Scientist: A lysine on a helix of Alba, an archaeal DNA/RNA-binding protein, is the most distinctive residue of the site our nanobody addresses. Both chains are numbered sequentially, without antibody numbering.

The target is: MPNNPDNAILIGSKPLMSYVLAVVTQLGNGKKEILIKARGNAISKAVDVAELLKNKFAPGTTIADIKTATEQMKSHDGRDVGVSTIAILIKKPA

The starting binder is: QVQLQESGGGLVQAGGSLRLSCAASGSIVSINVMGWYRQAPGKEREFVAAILTDGSTGYADSVKGRFTISRDNAKNTVYLQMNSLKPEDTAVYYCAVIGGTPGELDYWGQGTQVTVSS

Backbone model:
Amino acid sequence: MPNNPDNAILIGSKPLMSYVLAVVTQLGNGKKEILIKARGNAISKAVDVAELLKNKFAPGTTIADIKTATEQMKSHDGRDVGVSTIAILIKKPA
Amino acid sequence: QVQLQESGGGLVQAGGSLRLSCAASGSIVSINVMGWYRQAPGKEREFVAAILTDGSTGYADSVKGRFTISRDNAKNTVYLQMNSLKPEDTAVYYCAVIGGTPGELDYWGQGTQVTVSS
Repeated sequence: MPNNPDNAILIGSKPLMSYVLAVVTQLGNGKKEILIKARGNAISKAVDVAELLKNKFAPGTTIADIKTATEQMKSHDGRDVGVSTIAILIKKPA
Repeated sequence: QVQLQESGGGLVQAGGSLRLSCAASGSIVSINVMGWYRQAPGKEREFVAAILTDGSTGYADSVKGRFTISRDNAKNTVYLQMNSLKPEDTAVYYCAVIGGTPGELDYWGQGTQVTVSS
């Protein structure tokens, strides 16, 4: 079962700004690090979330790490397919 | 082009309340995010609160629990109810329409002064 680590947000089909505000809320609740995760066509949205936080909603936060991977999944017809993933680590200043 | 008009600022004693309003007009085809920022003397402008058309909200840590943002989508108007005001809330408060992507421009009002006396 995929873990959703303590401070992870998985980017999906909600509007971009919904995810931005969700991260803002987590930082406002005392979280010092947030992991923004996405796969496939949601990856661009994950990068947008990180940039909007840095530039508009939480200046002073940094992108501390970016990791990419391939996740294996089953397609509708049962074939194995690889899907690109990203994990972006956001940190508050010390 | 979007034009923003703030109102409701003023002088209030600590512990008191104020309600700010901001109406957006002009080219308003796609106003998804409205919010408030503030700037105290000698400090950088900081995020206060934002609200989406679907009612989702976000708050800065320093105001969470004390301030409530709301909006009237039909009027393109956003409100900030400020309760339990503290001297450190003293600032010029700016209404904003925030671009929905990193490349979109933001639009700003001229600001309204809020002064909280002890």

What holds them together?

Colleague: That lysine, target Lys56, forms a salt bridge with binder Asp106 and backbone hydrogen bonds with binder Tyr37 and Glu104. Nearby, the binder covers the target's hydrophobic Met17, Leu21, Val24, Leu52 and Phe57. All structures and outcomes here are predictions, not measurements.

Scientist: Is predicted binding lower or higher after the binder substitution Gly99Gln?

Colleague: Much lower. This CDR3 glycine grazes target Leu52 and Lys56, and the mutant has no reliable pose. The loop may lack room for glutamine.

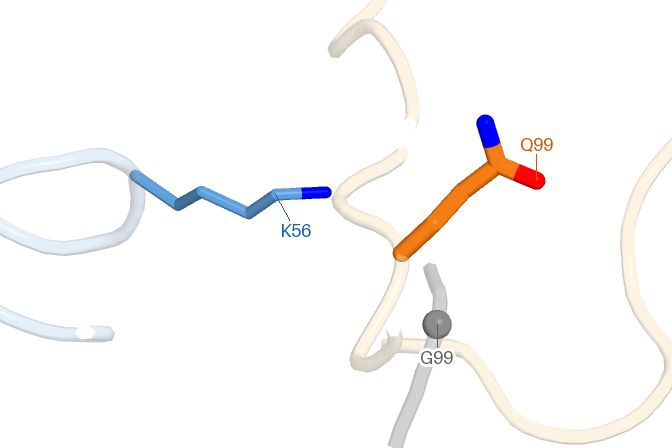
Gly99Gln near target Lys56, with the old residue gray, the new one orange and the target blue. Each close-up shows one of several predicted models, with close polar atoms joined by dashes; the text counts only contacts that most of the models share.

Scientist: True or false: the Tyr59Phe, Glu104Arg, Asp106Leu mutant binds about as well as the working design, our best so far?

Colleague: False; it is predicted to bind far worse, with no dependable pose. Tyr59 in CDR2 only brushes target Val24, but both CDR3 acids engage target Lys56. Trading them for a cation and a hydrocarbon plausibly hurts, though the substitutions aren't separated.

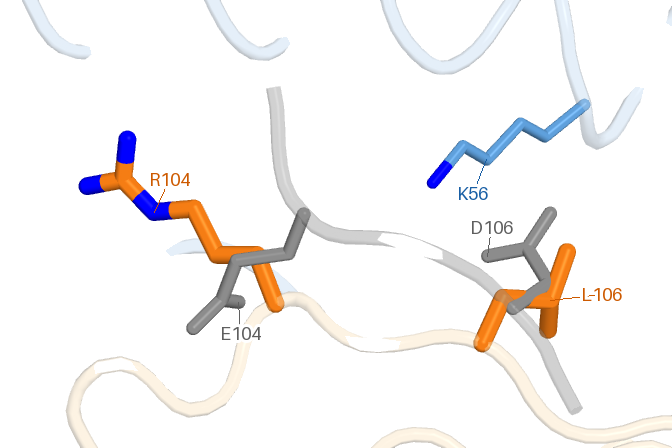
Glu104Arg and Asp106Leu near target Lys56, laid onto the earlier pose.

Scientist: Is binding preserved, improved or reduced following Gly58Ala in CDR2?

Colleague: Preserved, in the prediction. Glycine skims target Leu21 and Thr25, while alanine rests against Leu21 and Val24. The methyl fits without clear benefit, so Gly58 stays.

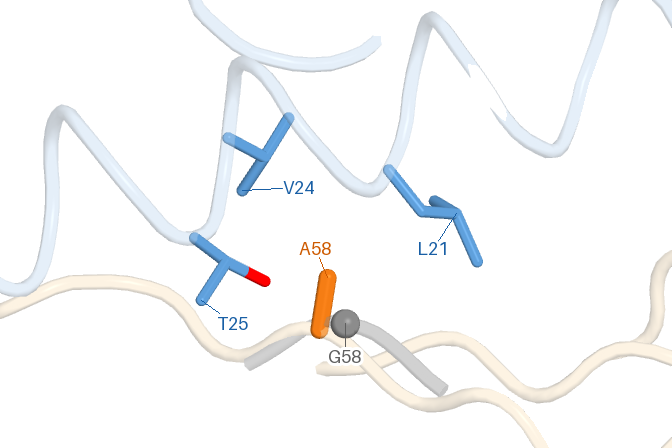
Gly58Ala with target Leu21, Val24 and Thr25.

Scientist: Should Pro102Tyr count as a gain of binding?

Colleague: No, it is expected to lose binding. This CDR3 proline lies against target Asp48, Glu51 and Leu52, and the mutant finds no convincing placement. Proline's compact ring may both fit the helix and brace the loop.

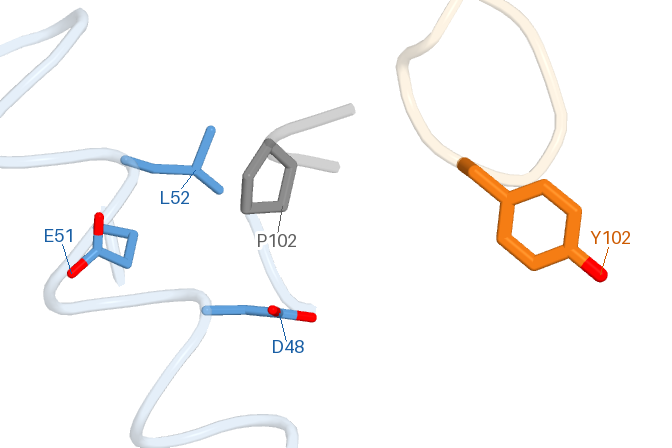
Pro102Tyr with target Asp48, Glu51 and Leu52, laid onto the earlier pose.

Scientist: Does Gly99Ala lose affinity?

Colleague: Yes, predicted affinity falls, though less than with glutamine. Again no trustworthy pose replaces glycine's light contact with target Leu52 and Lys56. If even a methyl hurts, the loop probably needs glycine's smallness or backbone freedom.

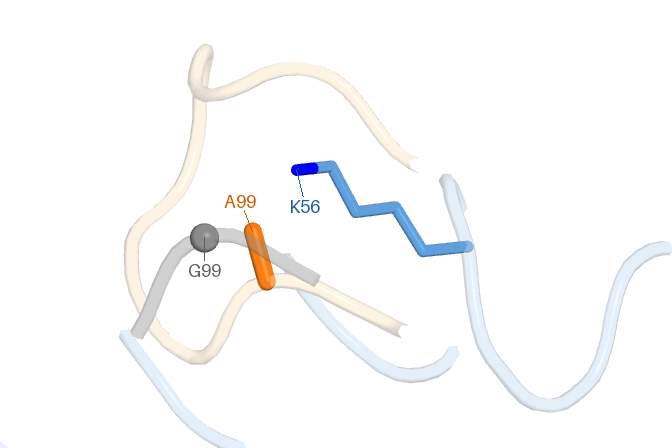
Gly99Ala near target Lys56.

Scientist: Is the Thr57Val, Ile98Asp, Thr101Leu mutant tighter or looser than the working design?

Colleague: Far looser as modelled, and its placement is uncertain. Thr57 in CDR2 and Thr101 in CDR3 touch the target only lightly, whereas CDR3's Ile98 leans on target Phe57. A charge against that ring is a likely culprit, but nothing isolates it.

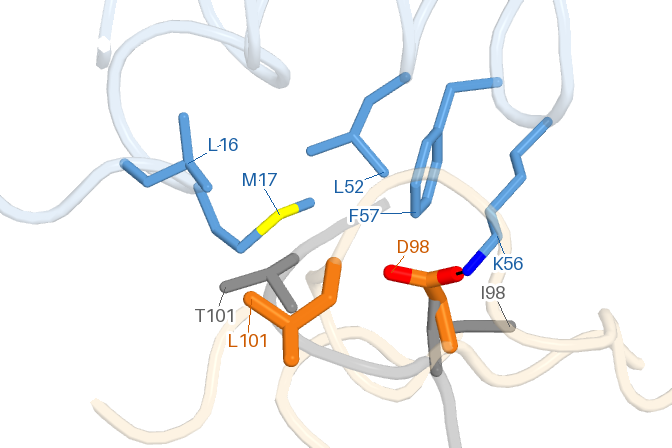
Ile98Asp and Thr101Leu with target Leu16, Met17, Leu52, Lys56 and Phe57.

Scientist: Does Ser56Arg in CDR2 lower or raise binding?

Colleague: It lowers predicted binding. The serine just reaches target Ser18 and Leu21, and the mutant has no settled pose. A long, charged side chain may suit that spot poorly.

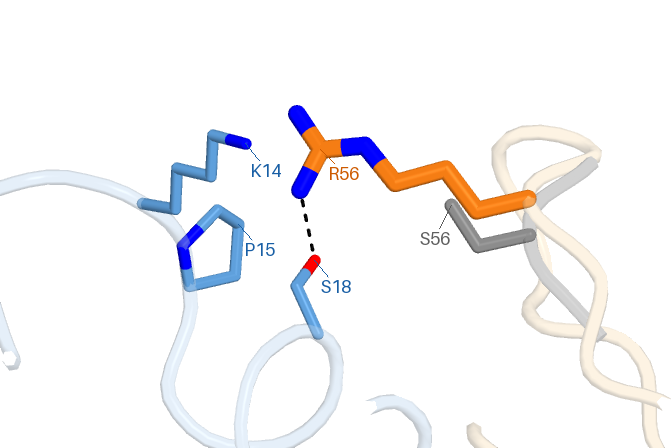
Ser56Arg with target Lys14, Pro15 and Ser18.

Scientist: Suppose I claim that Thr57Leu, Gly100Trp and Asp106Tyr together leave binding about equal.

Colleague: False; computed binding is far worse, without a credible pose. Binder Thr57 grazes target Leu21 and Thr25, and CDR3's Gly100 grazes target Leu16, Met17 and Leu52. Added bulk could crowd them, and tyrosine cannot keep the salt bridge to target Lys56. The blame can't be divided.

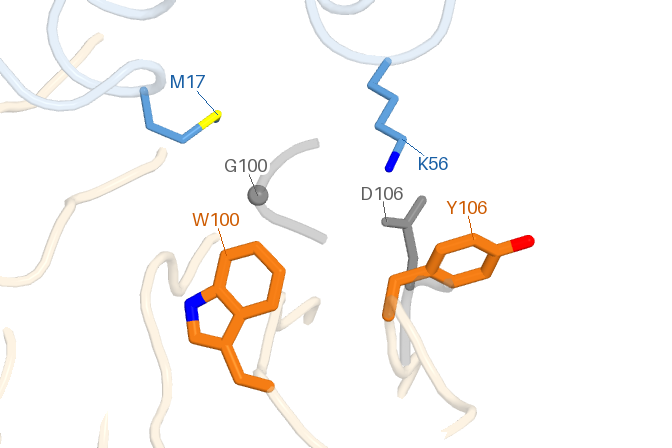
Asp106Tyr and Gly100Trp with target Met17 and Lys56, laid onto the earlier pose.

Scientist: With Gly100Leu alone, is binding preserved, improved or reduced?

Colleague: Reduced, by prediction. The neighboring target Leu16, Met17 and Leu52 are hydrophobic, yet leucine yields no firm pose. As with tryptophan, space or loop shape may be the obstacle.

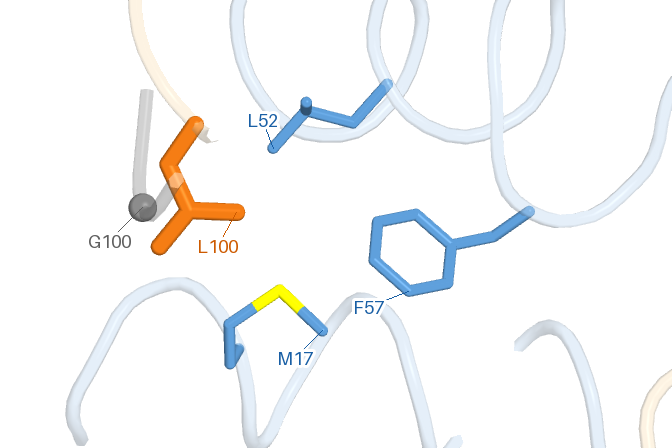
Gly100Leu with target Met17, Leu52 and Phe57.

Scientist: Is Thr101Arg a gain-of-binding mutant?

Colleague: Yes, it is predicted to gain binding and becomes the working design. Like threonine, the CDR3 arginine only brushes target Leu16, Leu52 and Lys56. Elsewhere, framework Asp61 gains a salt bridge to target Lys92, but the local contacts don't explain the improvement.

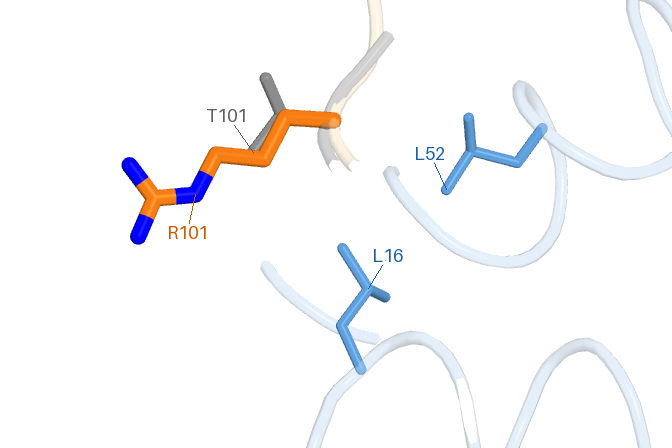
Thr101Arg with target Leu16 and Leu52.

Scientist: Does Ser56Asn cost affinity?

Colleague: No, expected affinity is preserved. Serine skims target Leu21, and asparagine skims Ser18 as well. A modest polar residue seems tolerated without adding much, so the serine stays.

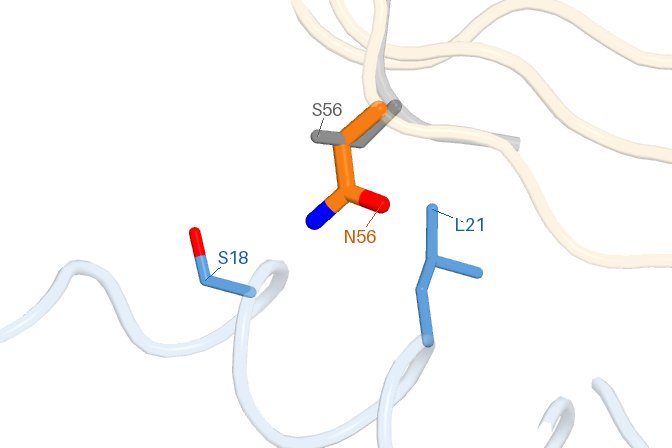
Ser56Asn with target Ser18 and Leu21.

Scientist: Do Leu52Phe, Gly58Thr and Tyr59Asn, all in CDR2, make a tighter or looser binder?

Colleague: Looser, as computed. Binder Leu52 sits on target Met17 and Leu21; phenylalanine keeps Leu21 but trades Met17 for Val20 and Phe57. Thr58 presses on target Val24, while Asn59 has no stable contact. Binder Ser56 and Ile98 gain packing, and framework Lys64 moves its hydrogen bond from target Asn29 to the Gly28 backbone. The interface seems to shift, with no single cause established.

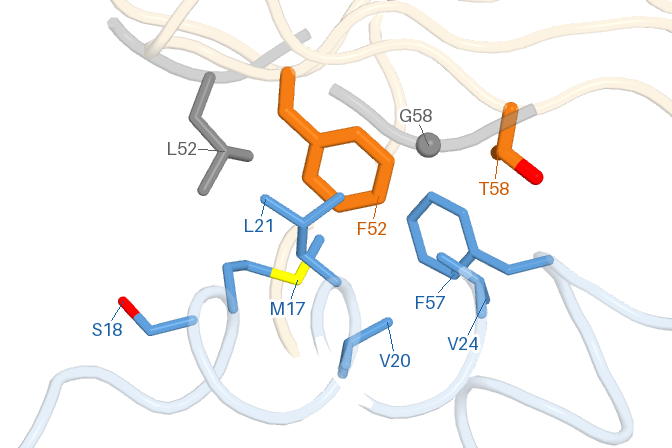
Leu52Phe and Gly58Thr with target Met17, Ser18, Val20, Leu21, Val24 and Phe57.

Scientist: Is binding lower or higher with just Leu52Tyr in the binder?

Colleague: Far lower, the prediction says. Tyrosine keeps target Met17 and reaches Pro15 but gives up Leu21, although binder Ile98 gains contact with target Lys56. Neither aromatic holds Met17 and Leu21 together, which suggests leucine's shape fits better.

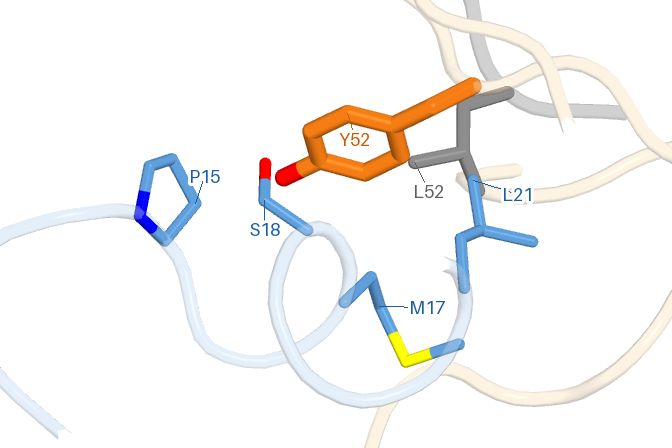
Binder Leu52Tyr with target Pro15, Met17, Ser18 and Leu21.

Scientist: True or false: Asp106Arg binds about as well as the working design?

Colleague: False; predicted binding is far worse, with no reliable pose. The aspartate lies against target Lys56 and pairs with its charge, which arginine would presumably repel. Every mutant that removes this acid fares badly.

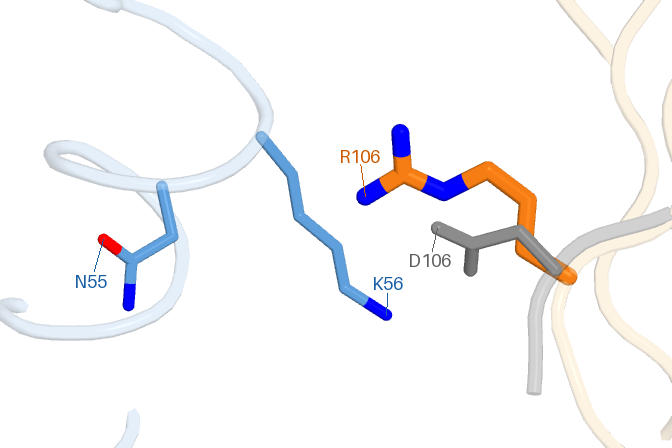
Asp106Arg with target Asn55 and Lys56, laid onto the earlier pose.

Scientist: Does Val33Thr in CDR1 preserve, improve or reduce binding?

Colleague: It improves modelled binding and joins the working design. Valine contacts target Met17 and Phe57, while threonine, similar in shape but bearing a hydroxyl, keeps only Met17. Those contacts don't account for the gain.

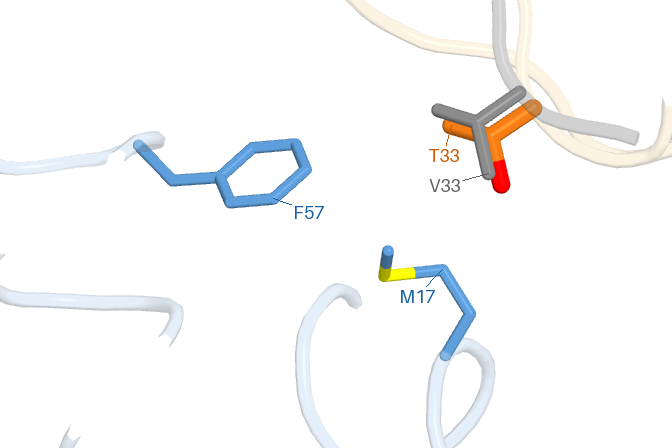
Val33Thr with target Met17 and Phe57.

Scientist: Do Ile28Thr, Ser56Ile and Gly58Ala together amount to a gain?

Colleague: Yes, a predicted gain, and all are carried forward. Position 28 in CDR1 has no lasting target contact either way. Ile56 settles onto target Leu21, which serine only grazes, and Ala58 onto Leu21 and Val24. Binder Ala50 now meets Leu21 too, and Ile98 meets target Lys56. Binder Lys64 loses packing on target Gly28, and Arg101 loses a salt bridge that the preceding design makes to target Asp48. Fuller cover of Leu21 may explain the gain, but Gly58Ala alone is neutral earlier, and no substitution can take sole credit.

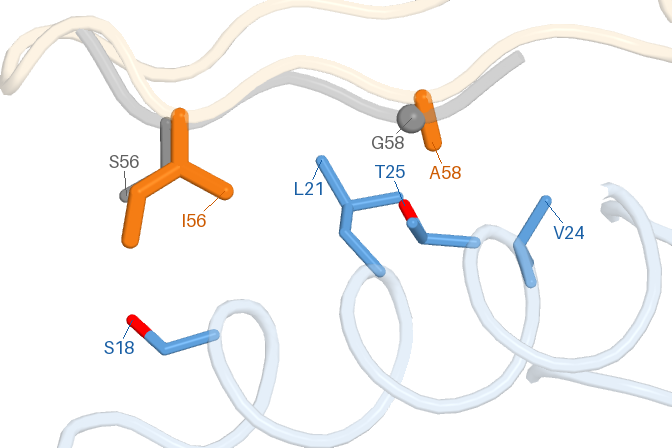
Gly58Ala and Ser56Ile with target Ser18, Leu21, Val24 and Thr25.

Scientist: Does Ala50Ile in CDR2 lose affinity?

Colleague: Yes, a large predicted loss, so alanine stays. Isoleucine keeps alanine's contact with target Leu21 and adds Phe57, but binder Thr33 loses target Met17 and framework Phe47 loses Phe57. The extra bulk probably displaces its neighbors.

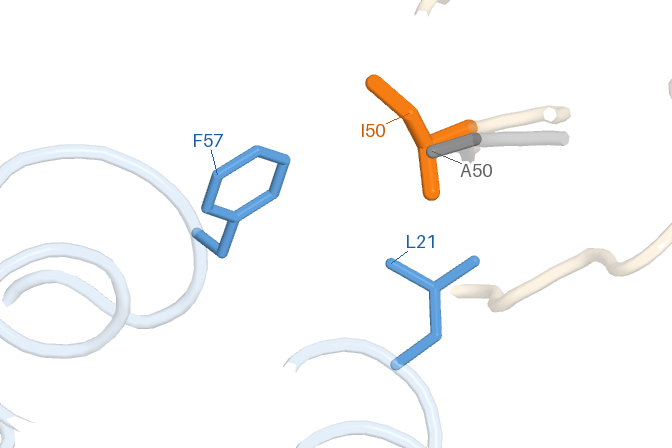
Ala50Ile with target Leu21 and Phe57.

Scientist: Which design comes out best?

Colleague: The one carrying Ile28Thr, Val33Thr, Ser56Ile, Gly58Ala and Thr101Arg. It is predicted to bind far better than the start, with moderate confidence in its interface.

Its sequence is: QVQLQESGGGLVQAGGSLRLSCAASGSTVSINTMGWYRQAPGKEREFVAAILTDGITAYADSVKGRFTISRDNAKNTVYLQMNSLKPEDTAVYYCAVIGGRPGELDYWGQGTQVTVSS

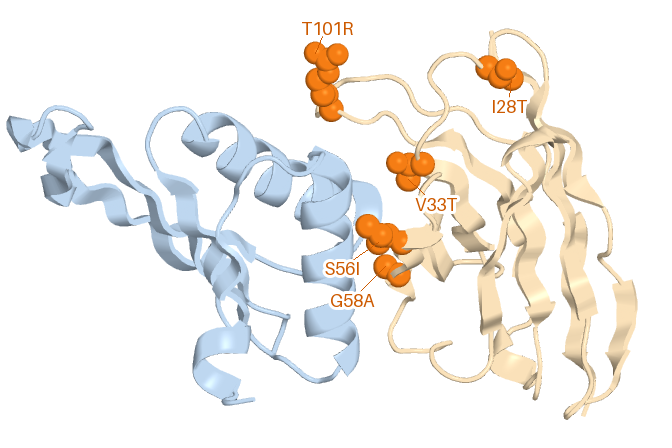
The final complex, with the target pale blue, the binder pale orange and side chains that differ from the start as orange spheres.

Scientist: So what does this target want from a binder?

Colleague: The predictions favor an acid at binder position 106 facing target Lys56, with Tyr37 and Glu104 keeping their backbone hydrogen bonds. They favor closely fitted aliphatic cover of target Leu21 by binder Ala50, Leu52, Ile56 and Ala58, with Leu52 and Thr33 on target Met17. Binder Phe47 and Ile98 supply hydrophobic contact with target Phe57, while framework Asp61 and Lys64 meet target Gly28 and Asn29. In CDR3 they favor glycines at 99 and 100, arginine at 101 and proline at 102.

They argue against removing the acid at 106, enlarging those glycines, or putting an aromatic at binder 52 or 102, arginine at 56 or isoleucine at 50. Even on this hydrophobic surface, extra bulk seems to help only where there is room.